# Designing a minibinder against an Hsp20 family protein

The target was an Hsp20/alpha crystallin family protein from Desulfurococcaceae.

Target sequence: MTSDEGPLDRLFKRIEKAMREIEEAVTREVERAIKELKHEEREVRVFAESIEPLYTMRDLGDRIVIYVDIPYADTEKVNVWFEDNVMYVKAKLRSRLDIGKWSERYRGVEVEEYNLSITLPIRPRPEKTTIRVKRGVLEVVIYK

Starting binder: DSFLAKLFDEEEWFILVVLMNLARKEMKKRVRKIKGFDKLSEKEQKEKMKKIMKEAFEELVNQ

The predicted pose of the binder on its target:
């Protein structure tokens, strides 16, 4: 085991510590991917300046709560809007990040923003919807 | 609240999001090459996709 810790080495060690949470995130991504394969939804181009954030959606009975992970986002450049029963999110990063310093395979690849669309189980009413960003998490609450 | 936000600093958290995107993309590519995938039960499909995505994720982390 090397004693010269790079960013990925630190991440790997922390991944092992949080393995249950990582596996839950994988499960959610698999369920998203099944829907995309079935409906042939457009694939996000990770290295075409945007990436898809991770998210969770919970139905609490009287409301739907959506948490979207947007670390490194500029909180003043987070846009959320709705069309019919689809929620859209676009959030600019505070700066362009070259992910090649974390993996030589991706040298010269830069990411500028998050881009996400989510089909909701209901059509949101804007006056009964709240949107806030705190500590890299976008929270959207949609009252039924 | 996102539990990942509590476990990782912001840069690590961002890289995790990127790695999950890449792993998902790679998993979808591998799944499309599986003969008879559409004929598997939903449970079998989820289990196979989950295994493949975890493998892809680990390959990215350990490169």
């Amino acid at each position: 085991m090397t004693s010269d810790e790079g960013p990925l080495d630190r991440l790997f060690k922390r991944i092992e510590k949080a393995m249950r949470e990582i596996e839950e995130a994988v499960t959610r991504e698999v369920e998203r991917a099944i829907k995309e394969l079935k409906h042939e939804e457009r694939e996000v181009r990770v290295f075409a300046e945007s990436i898809e954030p991770l998210y969770t959606m919970r139905d609490l009975g009287d409301r739907i709560v959506i948490y979207v992970d947007i670390p490194y986002a500029d909180t003043e450049k987070v846009n959320v809007w709705f069309e019919d029963n689809v929620m859209y999110v676009k959030a600019k990063l505070r700066s362009r990040l070259d992910i090649g310093k974390w993996s030589e395979r991706y040298r010269g690849v830069e990411v500028e923003e998050y881009n996400l669309s989510i089909t909701l189980p209901i059509r949101p009413r804007p006056e009964k919807t709240t949107i806030r960003v705190k500590r890299g998490v976008l929270e959207v609450v949609i009252y039924k | 609240d996102s539990f990942l936000a509590k476990l990782f600093d912001e840069e690590e958290w961002f890289i995790l999001v990127v790695l999950m995107n890449l792993a998902r993309k790679e998993m979808k590519k591998r799944v499309r090459k599986i003969k008879g995938f559409d004929k598997l039960s939903e449970k079998e499909q989820k289990e196979k996709m989950k295994k493949i995505m975890k493998e892809a994720f680990e390959e990215l982390v350990n490169q």

All structures and outcomes here came from computational prediction, and no binding was measured.

## Trial 1

L16M/V17Q changed two residues of binder helix 2: L16 lay against target I22, and V17 against target L54 and P71. Predicted affinity fell, so the starting design remained the incumbent. M16 added target I15, and Q17 hydrogen-bonded to the backbone of target L54 and D69. Those bonds may not have repaid the cost of burying an amide.

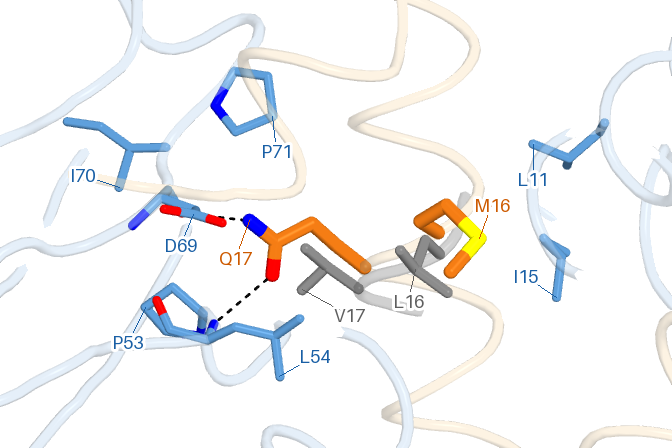
Substitutions V17Q and L16M near target I15, L54, D69 and P71, with old side chains gray, new ones orange and target residues blue. These views use one predicted model apiece and draw its polar contacts as dashes; only those that persist from model to model count as bonds in the text.

## Trial 2

L7K/E12K/L60F replaced L7, which touched target A18 and E21; E12, which paired with target R10 and R14; and L60, which met target Y106. Computed binding held steady, and the incumbent stayed. K7 and F60 only grazed the target, while K12 still lay against target L11 and R14. The salt bridges of E12 therefore seemed dispensable.

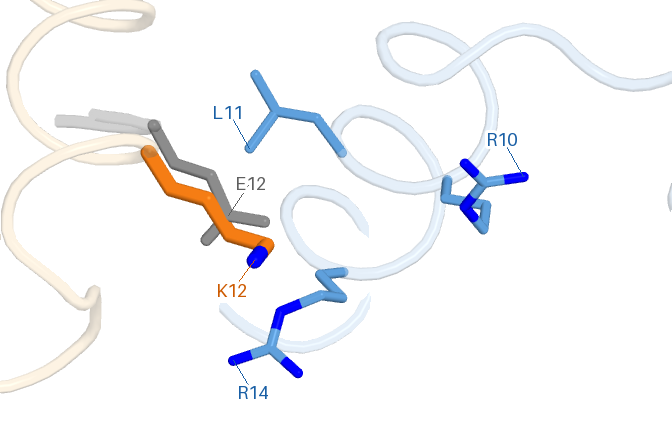
E12K beside target R10, L11 and R14.

## Trial 3

F14L/L16V shrank F14, which sat in a pocket of target I51, P71, L93, L97 and Y114, and L16, the neighbor of target I22. Predicted affinity was essentially unchanged, and neither substitution was kept. L14 touched target P71, Y72 and L97, and V16 switched to target I15. Leucine apparently preserved enough hydrophobic contact.

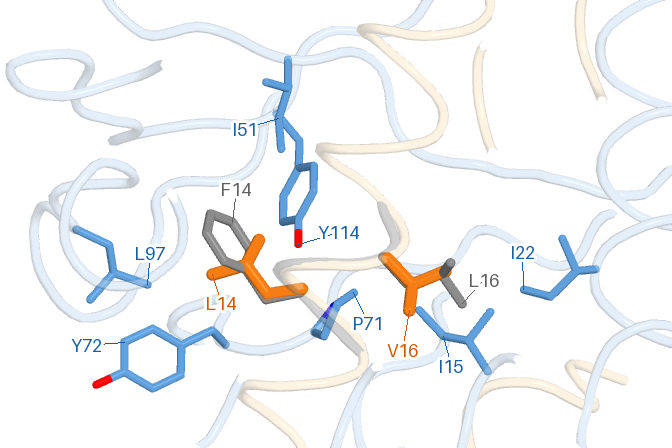
F14L and L16V with target I15, I22, P71, Y72 and L97.

## Trial 4

F14I/M49F/M53N altered the pocket residue and two methionines of binder helix 3. M49 rested on target V30, A33 and I34, and M53 on target V26, E29 and V30. The variant was a poorer predicted binder and was dropped. F49 added target L37, but I14 retained only target L93 and L97, and N53 hardly reached target V26. Thinner packing at either site could explain the decline.

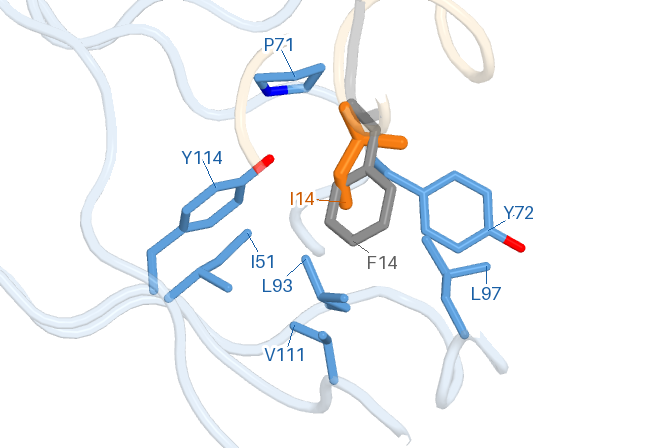
F14I among target I51, P71, L93, L97 and Y114.

## Trial 5

In E11R/K25F/V31T, E11 had paired with target K101 and touched W102, K25 had no lasting partner, and V31 had brushed target L37. By the model, binding was about as likely as before, leaving the incumbent in place. R11 only skimmed target Y72, F25 met target V46, and T31 stayed peripheral. Either the lost salt bridge mattered little or the new packing offset it.

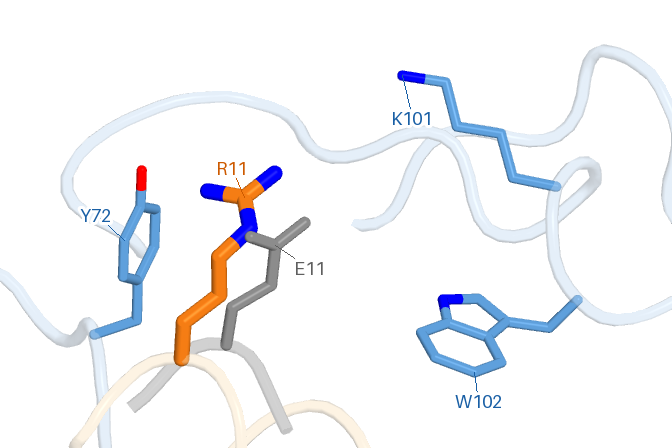
E11R near target Y72, K101 and W102.

## Trial 6

L7R/E10D changed L7, beside target A18 and E21, and E10, which paired with target R94, touched P71 and Y72, and hydrogen-bonded to the Y72 backbone. Computed binding went down, and the pair was discarded. R7 gained a salt bridge with target E21, whereas D10 kept only its link to target R94. Aspartate was perhaps too short to reach the target loop.

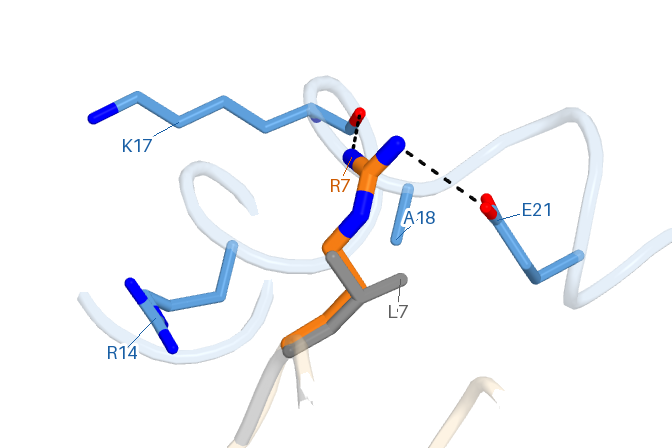
L7R alongside target R14, K17, A18 and E21.

## Trial 7

K28R/K50W replaced two binder lysines: K28 touched target A33 and paired with E36, and K50 paired with target E23. Predicted affinity neither rose nor fell appreciably, so the incumbent stood. R28 preserved its salt bridge, while W50 traded one for packing on target E23, V26 and T27, possibly an even exchange.

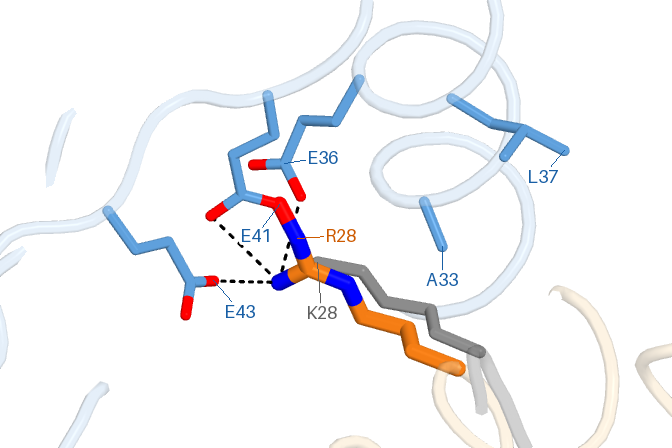
K28R next to target A33 and E36.

## Trial 8

E11L/W13Q/M53R removed the partner of target K101 and W102, the tryptophan that covered target D69, P71, G136 and V137, and the methionine on target V26, E29 and V30. The variant was far less likely to bind, by the model, and was rejected. It could not be placed reliably on the target, so its contacts were unknown. Losing the ring at 13 or putting a charge against the target valines were plausible causes.

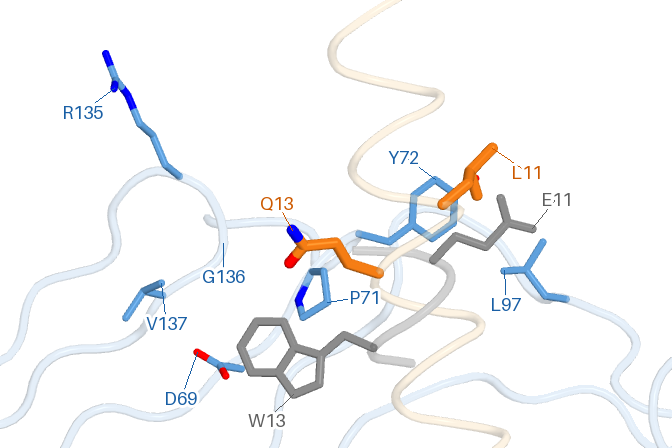
W13Q and E11L with target D69, P71, Y72, G136 and V137.

## Trial 9

E11D/F14W/R32E shortened the partner of target K101, enlarged the pocket residue and reversed the charge of R32, which touched target L37. The combination was predicted to diminish binding and was set aside. D11 hydrogen-bonded to target Y72, E32 lost steady contact, and W14 added target Y72 and V111. The larger ring may have crowded the pocket, although the three substitutions were not separated.

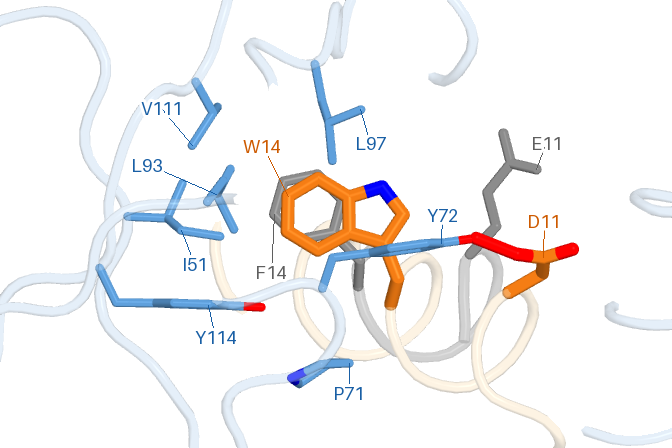
F14W and E11D amid target P71, Y72, L93, L97, V111 and Y114.

## Trial 10

F8Y/F14M/V31I changed F8, which lay on target L11, R14 and I15, along with the pocket residue and the peripheral V31. Predicted affinity fell sharply, and the incumbent was retained. Y8 kept the same neighbors, I31 had no stable partner, and M14 held only target P71 and L97. Flexible methionine may have fitted poorly, but leucine had been tolerated with similarly reduced packing, so the contacts did not explain so large a drop.

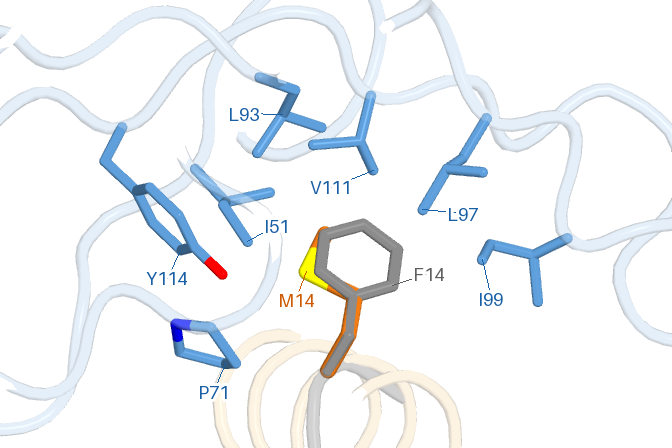
F14M with target I51, P71, L93, L97 and Y114.

## Trial 11

F14D/M27W placed an acid at the pocket position and enlarged M27, which had only grazed target V30 and A33. This was a much poorer predicted binder and went no further. No dependable binding arrangement emerged. Burying a carboxylate among nonpolar side chains was the likeliest problem, though W27 could have contributed.

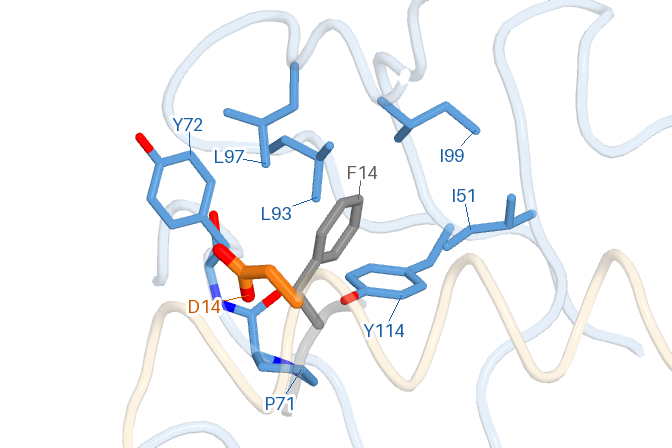
F14D, laid onto the incumbent's pose, among target I51, P71, L93, L97 and Y114.

## Trial 12

L16I/L19F exchanged two leucines of binder helix 2: L16 touched target I22, and L19 scarcely reached target L11. Computed binding went up, and the variant became the incumbent. I16 contacted target L11, I15 and I22, while F19 reached target L8. Together they probably fitted the nonpolar face of this target helix better, even as binder F14 lost target I51 and Y114.

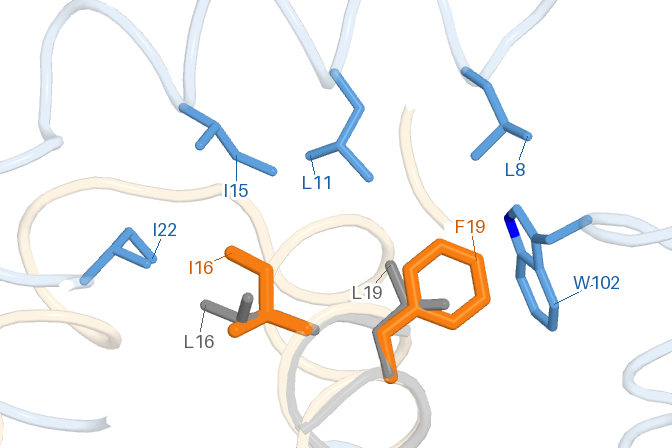
L16I and L19F facing target L8, L11, I15 and I22.

## Trial 13

R24E/M27I reversed the charge of R24, which formed salt bridges with target E29, E36 and E52, and replaced M27 at the margin of target V30 and A33. Predicted affinity fell steeply, so the trial 12 design stayed. The binder shifted, and neither new residue held a steady contact. Repulsion from the target glutamates was the likely reason, although an effect of I27 could not be excluded.

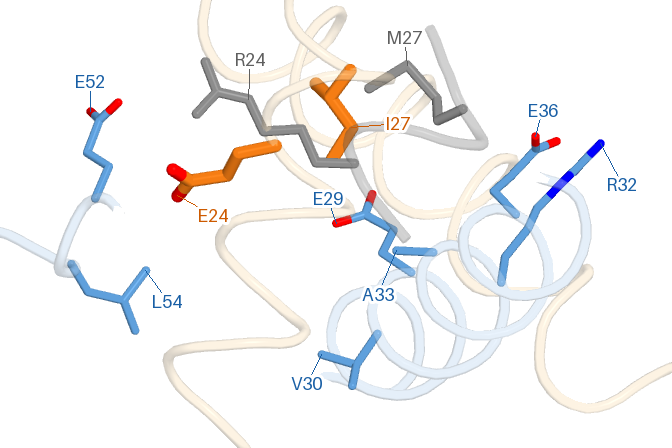
R24E and M27I near target E29, V30, A33, E36 and E52.

## Trial 14

W13R/V17M replaced the ring over target D69, P71, G136 and V137, and the small valine beside target P71. The variant was less likely to bind, by the model, and was not adopted. R13 paired with target D69 and hydrogen-bonded to the R135 backbone, while M17 spread to target I51 and Y114. Polar bonds may have been a poor replacement for ring packing, or position 17 may have preferred a compact residue, as trial 1 also suggested.

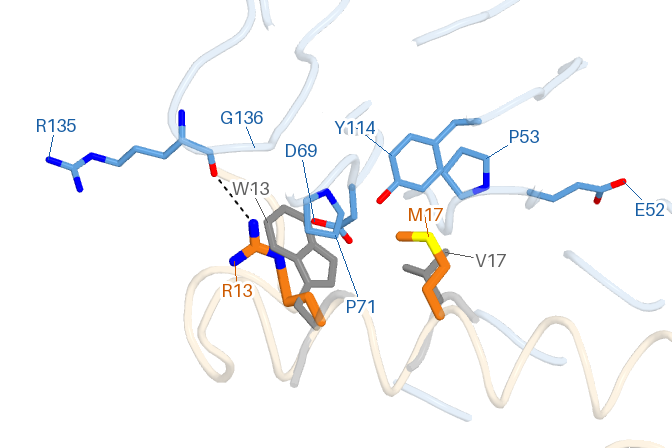
V17M and W13R with target P53, D69, P71, Y114 and R135.

## Trial 15

E11D/F19W/M49H altered E11, the partner of target K101 and W102; F19, on target L8; and M49, on target V30, A33, I34 and L37. The result was a comparable predicted binder, and the incumbent continued. D11 hydrogen-bonded to target Y72, W19 moved to target L11, and H49 kept target V30 and I34. Tolerance of D11 here pointed toward F14W or R32E as the cause in trial 9.

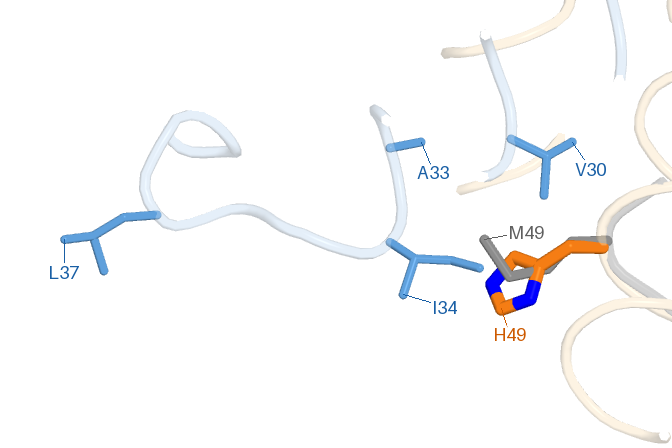
M49H against target V30, A33, I34 and L37.

## Trial 16

I15L/N21D changed I15, which touched target W102, and N21, which lay on target I51 and E52 and hydrogen-bonded to the E52 backbone. The pair was predicted to boost binding and was carried into a new incumbent. L15 added target L11, and binder F14 regained target I51. D21 kept the old contacts despite sitting near the like charge of target E52. Improved nonpolar packing seemed the likelier source of the gain.

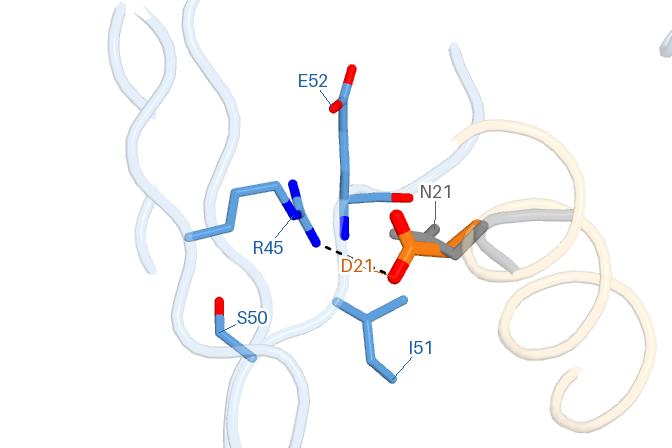
N21D beside target S50, I51 and E52.

## Trial 17

F3E/W13H/V18A replaced F3, which brushed target E21; W13, which hydrogen-bonded to target D69 and covered P71, G136 and V137; and V18, on target I51 and I99. Predicted affinity rose, and all three were kept. H13 still lay on target D69 and P71, A18 only grazed target I51, and E3 sat near the like charge of target E21. These contacts did not explain the gain, though a new salt bridge between binder E26 and target R105 may have helped.

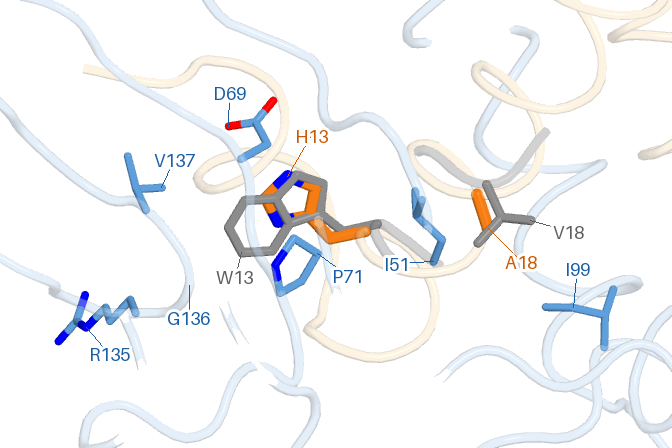
W13H and V18A with target I51, D69, P71, I99 and V137.

## The final design and what the target wants

The trial 17 design was the best overall, a far better predicted binder than the start, with a confidently modelled interface. It carried F3E/W13H/I15L/L16I/V18A/L19F/N21D.

Final binder: DSELAKLFDEEEHFLIVAFMDLARKEMKKRVRKIKGFDKLSEKEQKEKMKKIMKEAFEELVNQ

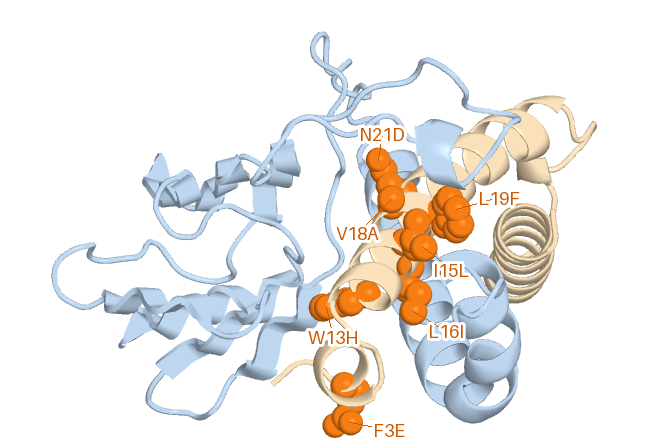
The final complex, with the target pale blue, the binder pale orange and side chains that differ from the start shown as orange spheres.

Binder helix 2 carried most of the interface, although substitutions always came in groups, leaving individual effects inferred. The predictions favored phenylalanine at binder position 14, in the pocket of target I51, P71, L93 and L97, with leucine tolerated. They also favored an aromatic ring at 13 over target D69 and P71, a compact valine at 17, and nonpolar L15, I16 and F19 along the target helix from L8 to I22.

Among the polar contacts, the predictions supported binder R24 facing the target's glutamates and a full-length E10 reaching target Y72 and R94. The salt bridges of binder E11, E12 and K50 appeared replaceable. On binder helix 3, methionine at 53 was preferred against target V26.

The choices to avoid, by these predictions, were an acid at binder position 14 or 24, asparagine or arginine at 53, longer side chains at 17, and flexible polar residues in place of the ring at 13.